Interviewer: The target is a STAS/SEC14 domain-containing protein from Burkholderiales, and the sequence used may be only one domain of it. The binder is a nanobody, numbered straight along its chain rather than by an antibody scheme.

Target sequence: MERHIINPNCVALRDGSASFTFIRLKPGLLRVDVRGVDAGQFGTATLDELRMEVMRYQPLELYIHTDDSVSVTVPVAEEWTRFFAQHRTSLKRVWVYAGSKLMNLTVAIAQHRSQTGNLIQIFSDSELFEDALQRALA

Starting nanobody: QVQLQESGGGLVQAGGSLRLSCAASGSISSKYLMTWYRQAPGKQREWVATMDNDGDTYYASSVEGRFTLSRDNAKNTVYLQMNSLKPEDTAVYYCNLMDLDGDYWGQGTQVTVSS

In silico complex, binder last:
Amino acid sequence: MERHIINPNCVALRDGSASFTFIRLKPGLLRVDVRGVDAGQFGTATLDELRMEVMRYQPLELYIHTDDSVSVTVPVAEEWTRFFAQHRTSLKRVWVYAGSKLMNLTVAIAQHRSQTGNLIQIFSDSELFEDALQRALA
Amino acid sequence: QVQLQESGGGLVQAGGSLRLSCAASGSISSKYLMTWYRQAPGKQREWVATMDNDGDTYYASSVEGRFTLSRDNAKNTVYLQMNSLKPEDTAVYYCNLMDLDGDYWGQGTQVTVSS
Repeated sequence: MERHIINPNCVALRDGSASFTFIRLKPGLLRVDVRGVDAGQFGTATLDELRMEVMRYQPLELYIHTDDSVSVTVPVAEEWTRFFAQHRTSLKRVWVYAGSKLMNLTVAIAQHRSQTGNLIQIFSDSELFEDALQRALA
Repeated sequence: QVQLQESGGGLVQAGGSLRLSCAASGSISSKYLMTWYRQAPGKQREWVATMDNDGDTYYASSVEGRFTLSRDNAKNTVYLQMNSLKPEDTAVYYCNLMDLDGDYWGQGTQVTVSS
């Protein structure tokens, strides 16, 4: 697993074909681009990036883009579910583009189990997700 | 409370086939994922294949075309048919169920593919 500081507002975590790119679009608005399969090879590194961002810029608006290559193992999904529940009051919204049915179902189960109400919203349309993000930037 | 029981592991020559079974008992919620993982010695646990509550199937690229998921709803059992087995498929295979109420694991079944 490699950690790359691309610029002061952009950090990438990479391991094989899987990656997480954390992009601070402005204070309190973070985009995360995900590719490939997260089978736990990132350890705590992905959620540590989010934890630091929440600590610095809460409440955080979180926009997670998962393309059609993305899946996560159950232990990974549980760690993210626990994180969202634990930080329910420090996250303003968690909006997820799910590029596949598998990710859509995974996020829906995680949303239910986290008991976070309307915090997590799932988009199956990439353009609607990007439009929503652009409106939050304006 | 869901309990999972894997079976069907064993020793097979390269190019051979095995069928793993994962039988679930107890109450399963209407939304769920049933997943096979494998772990070889000294390696991280690897995703193999997932079946969702609608019966749709998803495969890791390393096994796609060789492994096939199916289910028997009357027996609450998911099967993993493993064809064209390679020595690199050698691992302990774990069945997992994630549903609205919990996350459940079997104890694993050993698959060994000899060259």

Interviewer: Where does this starting design sit, and how is each change to it judged?

Designer: Every structure and every outcome discussed here is computed, not measured in an experiment, so whether any of these designs truly binds is unknown. In the model, the nanobody lies across a mostly helical surface. In CDR1, its K31 and L33 rest on the target's L105, and L33 also reaches L102, T106 and I109. In CDR2, the binder's D52, D54 and D56 all form salt bridges with the target's K101, while Y58 covers L102. In CDR3, M98 sits against V74 and I109, and L100 against I109 and H112. From the framework, Y37 touches T73 and hydrogen-bonds to the backbone of V74. So there is a greasy strip with a positive charge at one side. This design is the first template.

Interviewer: Start with CDR3. D103 lies against the target's V74, near E78. What does D103→S do?

Designer: It ranks better, and S103 joins the template. The aspartate places a negative charge close to the target's E78, which is also negative. Serine touches V74, E78 and R113 only lightly, so the variant gains little contact. The likelier benefit is the removal of a repulsion between like charges.

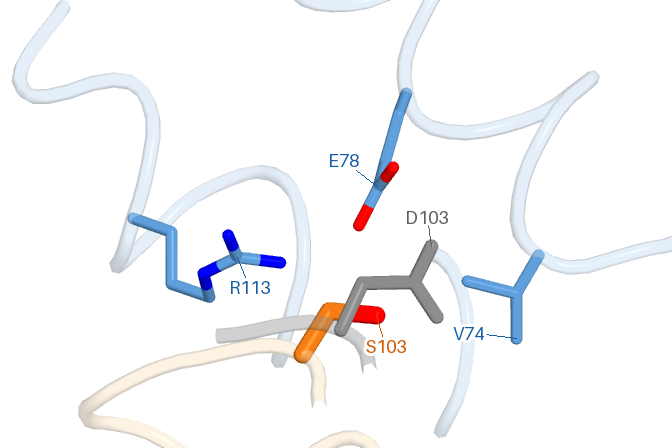
D103→S beside the target's V74, E78 and R113 (blue), with the old side chain in gray and the new one in orange. Each close-up shows one of several predicted models, with close polar atoms joined by dashes; the discussion ignores those that don't recur across predictions.

Interviewer: Now three mutations together: K31→R/Y32→V in CDR1 and D54→I in CDR2. In the template, K31 rests on L105, Y32 grazes L105 and I109, and D54 pairs with K101.

Designer: This variant ranks far worse, so the template stays as it was. The model no longer places these residues reliably on the target, so there are no new contacts to read. One plausible contributor is D54→I, which swaps a negative partner of the target's K101 for a neutral, greasy side chain. With three mutations at once, though, the blame can't be assigned.

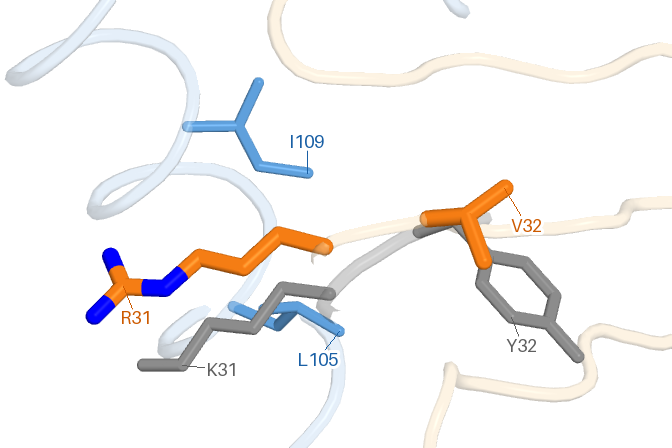
K31→R and Y32→V near the target's L105 and I109.

Interviewer: Another triple: S29→T in CDR1, Y58→G in CDR2 and M98→W in CDR3. One side chain grows a little, one vanishes and one becomes a large aromatic.

Designer: The combination ranks better, and all three mutations enter the template. M98 touched V74 and I109. W98 keeps both and adds A77, E78, T106 and A110, plus a hydrogen bond to E78. On the other side, G58 only grazes L102, where Y58 covered it, and D52 and D54 lose their salt bridges with K101. Residue 29 has no steady contact before or after. My inference is that the tryptophan's broad greasy surface outweighs the losses in CDR2, but this variant doesn't separate the three.

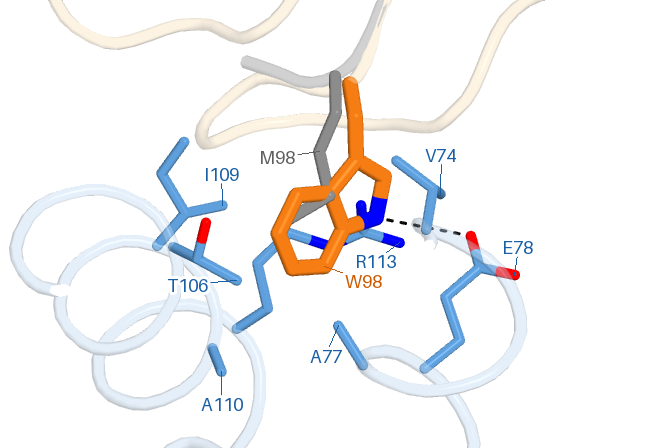
M98→W among the target's V74, A77, E78, T106, I109, A110 and R113.

Interviewer: On that new template, take T57→V in CDR2 with G102→E/S103→D in CDR3. T57 grazes L102, G102 hydrogen-bonds to R113 through its backbone, and S103 hydrogen-bonds to E78.

Designer: It ranks far worse, and the template is kept. Once more the model gives no dependable placement for the changed residues, so the contacts can't explain the fall. S103→D does bring back a negative charge near the target's E78, which may contribute. The three mutations remain entangled.

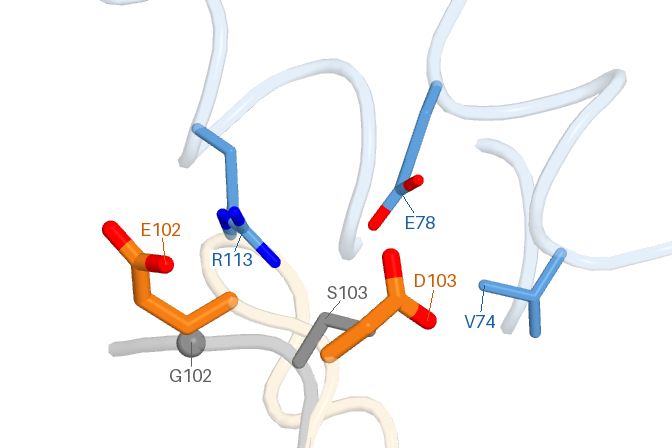
S103→D and G102→E, with the variant laid onto the template's pose, near the target's V74, E78 and R113.

Interviewer: Then a single change in CDR2, G58→Y, which puts the original tyrosine back while T29 and W98 stay.

Designer: That ranks better, and Y58 returns to the template. The side chain covers the target's L102 again, where glycine had little to offer. Around it, L33 regains L102, and D52 and D54 recover their salt bridges with K101. A few contacts go in exchange, including L33 on T106. As this is a single mutation, the gain belongs to residue 58, probably because a large aromatic shields the leucine and the charge pairs return alongside it.

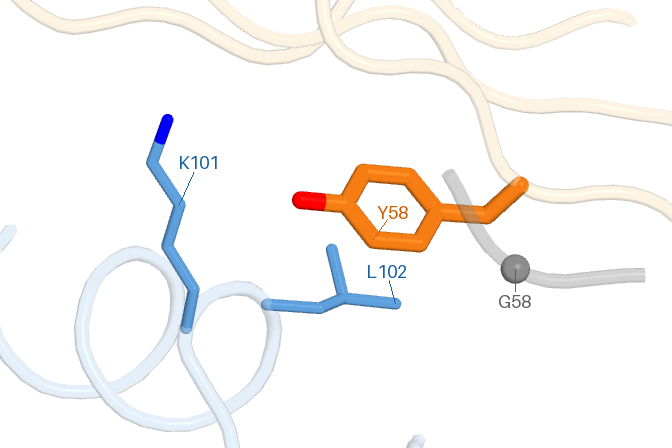
G58→Y beside the target's K101 and L102.

Interviewer: L33, in CDR1, lies on the greasy strip, against L102 and L105. What about L33→W?

Designer: It is predicted to diminish binding by a large margin, so L33 stays in the template. The count of neighbors is misleading here: W33 still touches L102 and L105 and adds V72, T73 and V74. But D52 loses both its salt bridge with K101 and its contact with L105. Tryptophan is much larger than leucine, and the extra bulk probably disturbs the surroundings more than its new contacts repay.

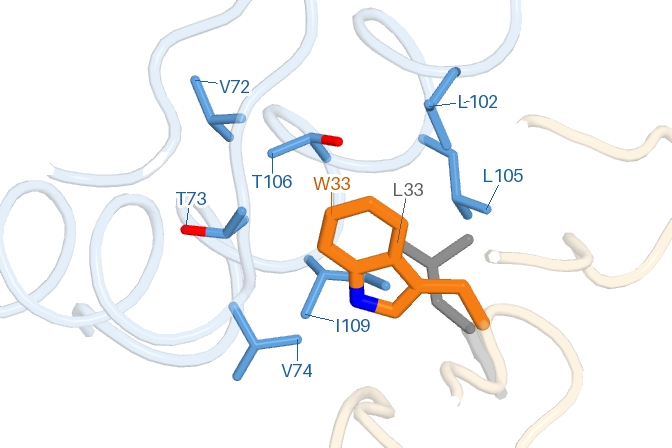
L33→W among the target's V72, T73, V74, L102, L105, T106 and I109.

Interviewer: Next, T29→S in CDR1 with W98→L/S103→L in CDR3. Both CDR3 positions become leucine, and residue 29 returns to its starting identity.

Designer: The variant ranks far worse, and the template doesn't change. L98 holds on to V74 and I109 but gives up A77, E78, T106 and A110. L103 lies against V74 and E78, in place of the serine's hydrogen bond to E78. Residue 29 touches nothing steadily in either form. Lost aromatic surface and a greasy side chain set beside a charged one are both reasonable suspects, and this variant can't say which matters more.

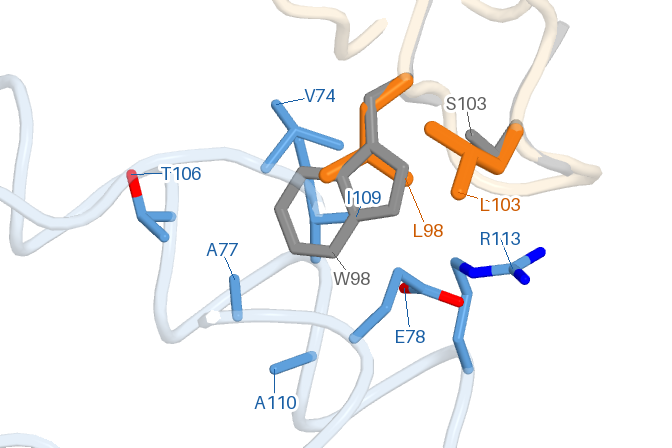
W98→L and S103→L near the target's V74, A77, E78, T106, I109, A110 and R113.

Interviewer: Back to CDR2, where Y58 covers L102. How does Y58→W fare?

Designer: It ranks level with the template, which keeps its tyrosine. W58 still covers L102 and also reaches K101, but the added contact brings no predicted advantage. One large aromatic seems to do the job about as well as the other.

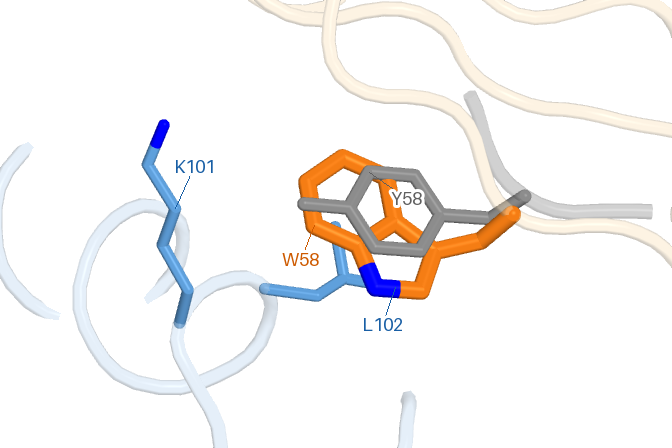
Y58→W beside the target's K101 and L102.

Interviewer: In CDR1, Y32 only grazes I109. Y32→F removes just the hydroxyl group.

Designer: The prediction hardly moves, and Y32 is retained. Phenylalanine grazes I109 too, and L105 as well. With the light touch preserved, the hydroxyl is probably doing little for the interface.

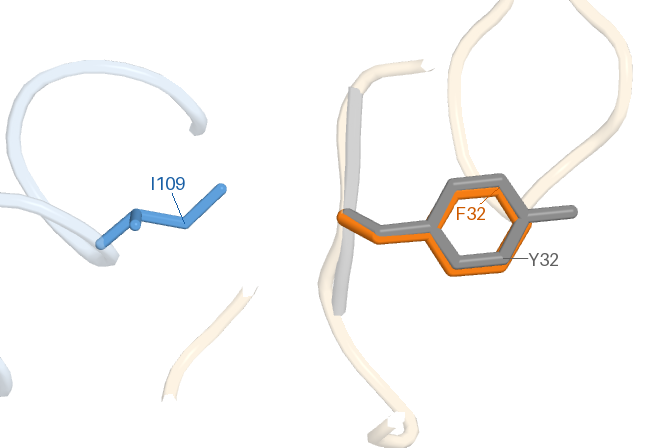
Y32→F near the target's I109.

Interviewer: D101 in CDR3 lightly touches the target's R113. What does D101→N do, keeping much the same shape but dropping the charge?

Designer: It makes no real difference, so D101 remains. Opposite charges might suggest a valuable pair, yet the model shows only a light touch, and N101 touches R113 just as lightly. The negative charge is probably doing little work at this spot.

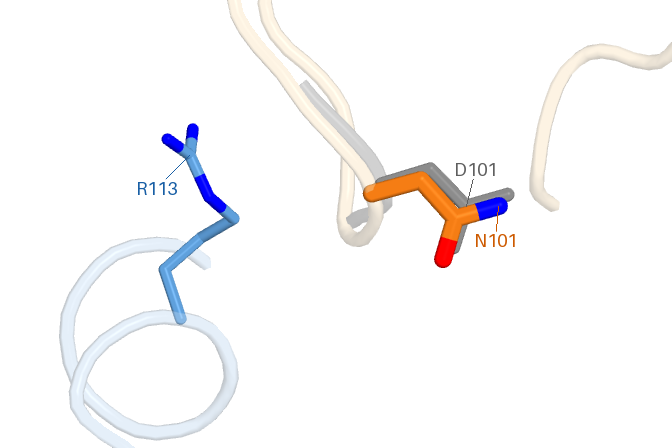
D101→N near the target's R113.

Interviewer: Now Y58→G in CDR2 together with G102→F/S103→P in CDR3. That removes one aromatic, adds another elsewhere and puts a proline in place of the serine.

Designer: It ranks far worse, and the template holds. The changed residues have no trustworthy placement, so there is no new interface to interpret. Y58→G probably contributes, since glycine has no side chain to cover L102. How much comes from F102 or P103 can't be told.

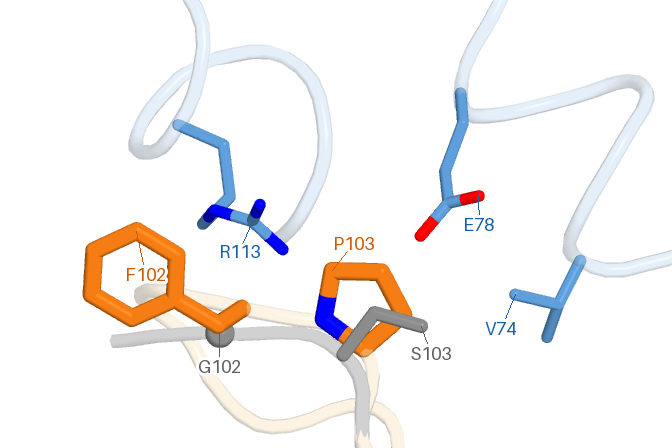
S103→P and G102→F, with the variant laid onto the template's pose, near the target's V74, E78 and R113.

Interviewer: Staying at residue 58, what about Y58→R, a long side chain with a positive charge?

Designer: That ranks worse, and the tyrosine stays. R58 is not short of partners: it hydrogen-bonds to the backbone of the target's D68, S69 and V70, and touches S71 and L102. Meanwhile L33 loses L102, and D52 loses its salt bridge with K101. A likely reason is that arginine brings positive charge into a neighborhood where the target already supplies K101, and gives up the aromatic face that tyrosine and tryptophan share.

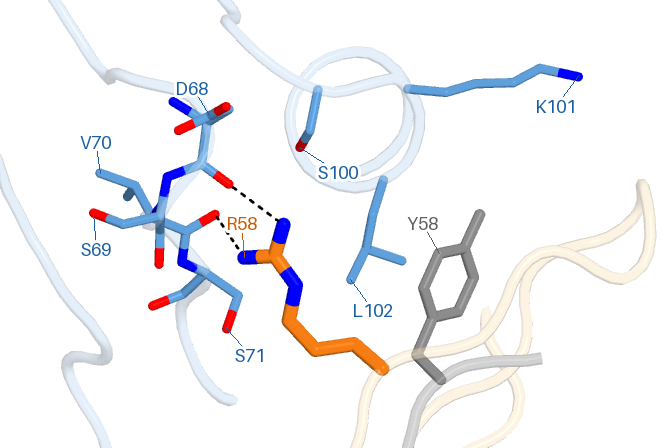
Y58→R among the target's D68, S69, V70, S71, S100, K101 and L102.

Interviewer: L100, in CDR3, rests on I109 and H112. L100→A trims it to a single methyl group.

Designer: It is predicted to diminish binding, so L100 is kept. A100 still meets H112, and its backbone hydrogen-bonds there, but the contact with I109 is gone. New contacts to R113 from W98 and D101 don't make up for it. The simplest inference is that alanine is too small to fill leucine's place on the greasy strip.

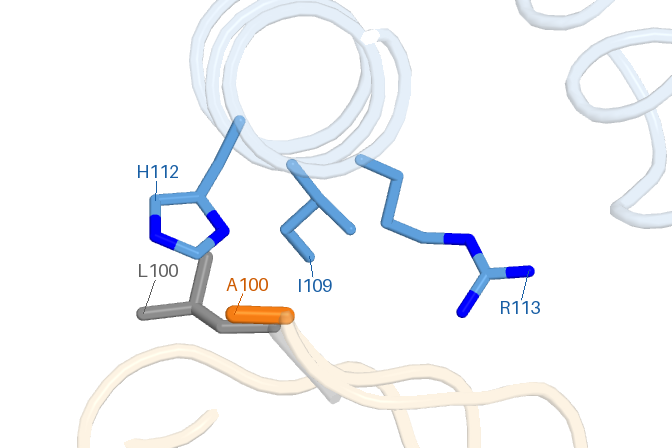
L100→A near the target's I109, H112 and R113.

Interviewer: Residue 32 again, this time Y32→L: still greasy, but no longer aromatic.

Designer: This one ranks worse, and Y32 stays put. The direct contacts barely explain it, because L32 grazes L105 and I109 much as phenylalanine does. The visible loss is elsewhere, where D52 no longer rests on L105. Perhaps the aromatic ring supports its surroundings in a way leucine doesn't, but that is a tentative reading.

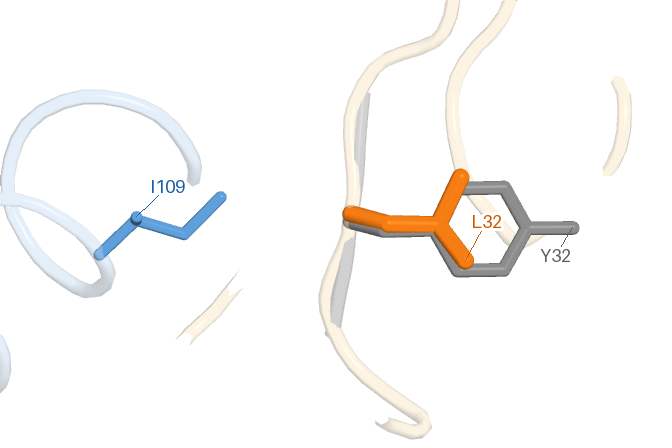
Y32→L near the target's I109.

Interviewer: N96, in CDR3, grazes V74. Does N96→L, a greasy residue facing a greasy residue, change the ranking?

Designer: Not noticeably, and the asparagine remains in the template. L96 makes fuller contact with V74, and the backbone of D99 picks up a hydrogen bond to R113. Neither shows up as a predicted gain. W98 already covers V74, so the extra coverage may be redundant.

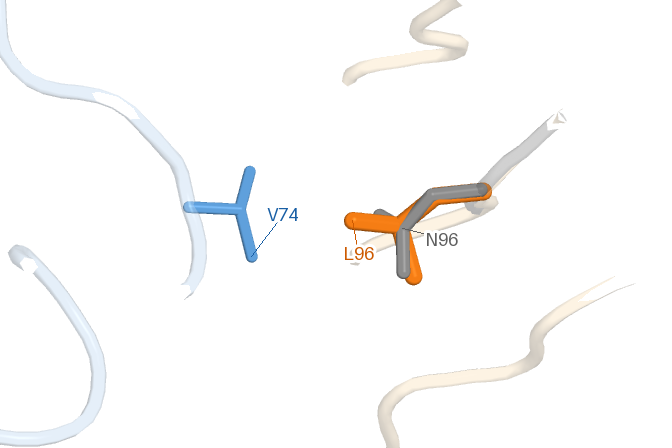
N96→L near the target's V74.

Interviewer: D56 is one of the three CDR2 aspartates paired with K101. What of D56→E, the same charge on a longer side chain?

Designer: It comes out even, and D56 is kept. E56 makes the same salt bridge with K101. With the charge preserved, the added length appears not to matter.

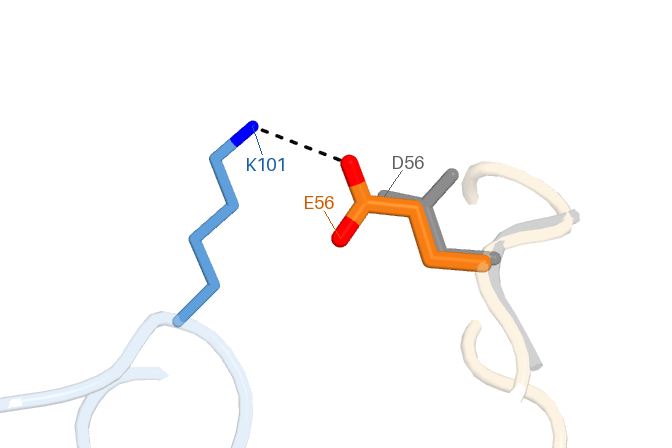
D56→E beside the target's K101.

Interviewer: And G102→E by itself, in CDR3, where the glycine lightly touches R113?

Designer: Its ranking matches the template's, so G102 stays. E102 gains a salt bridge with the target's R113, plus a hydrogen bond from its backbone, yet the prediction doesn't rise, and the contacts don't show why. It also suggests that E102 alone is not what sank the earlier variant with T57→V and S103→D, with the caution that the template had G58 then.

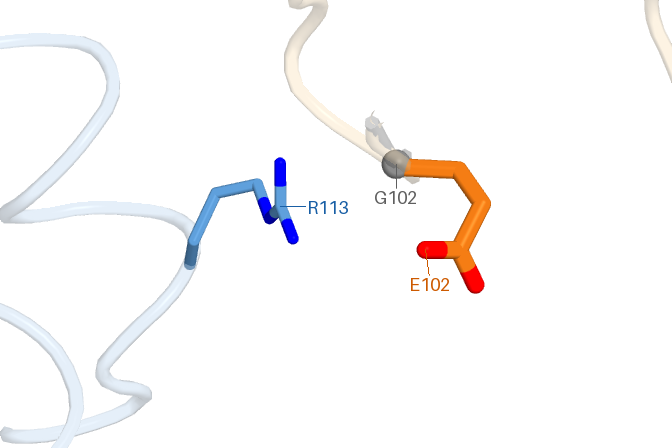
G102→E near the target's R113.

Interviewer: So which design stands at the end?

Designer: The template carrying S29→T, M98→W and D103→S, with Y58 as in the starting design. It ranks far better than the start, and its modelled interface is confident.

Final nanobody: QVQLQESGGGLVQAGGSLRLSCAASGSITSKYLMTWYRQAPGKQREWVATMDNDGDTYYASSVEGRFTLSRDNAKNTVYLQMNSLKPEDTAVYYCNLWDLDGSYWGQGTQVTVSS

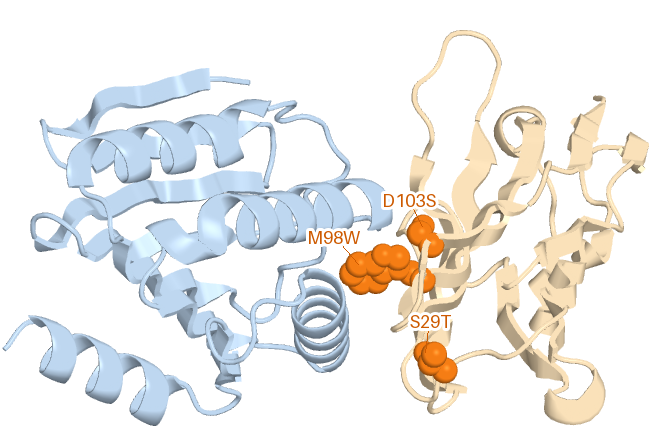
The whole final complex, with the target in pale blue, the binder in pale orange and the side chains that differ from the start as orange spheres.

Interviewer: What does this target want from a binder?

Designer: The predictions favor a greasy center with negative charge at one side. The center is the target's V74, A77, L102, L105, T106, I109 and A110. At binder position 98, a tryptophan covers much of it. Both variants that changed this residue point that way, though each carried other mutations. Position 100 favors leucine's bulk over alanine, while position 33 favors leucine over something as large as tryptophan. Position 58 favors a large aromatic over L102: tyrosine and tryptophan rank alike, while glycine and arginine fall behind. Position 32 also favors an aromatic ring, for reasons the contacts only hint at.

Beside that center, the target's K101 pairs with acids at 52, 54 and 56. Glutamate serves as well as aspartate at 56. The case for the other two is weaker: 54 was replaced only alongside two other mutations, and 52 was never changed. Near the target's E78, position 103 favors a small polar serine over an acid. Leucine and proline there appear only in combinations that rank far worse, so they are doubtful rather than excluded.

What the predictions advise against is negative charge at 103, close to E78, positive charge at 58, close to K101, and extra bulk at 33. They also give little reason to chase contacts for their own sake. Extra ones at 96 and 102 bring no predicted gain, and W33 and R58 make new contacts yet rank worse.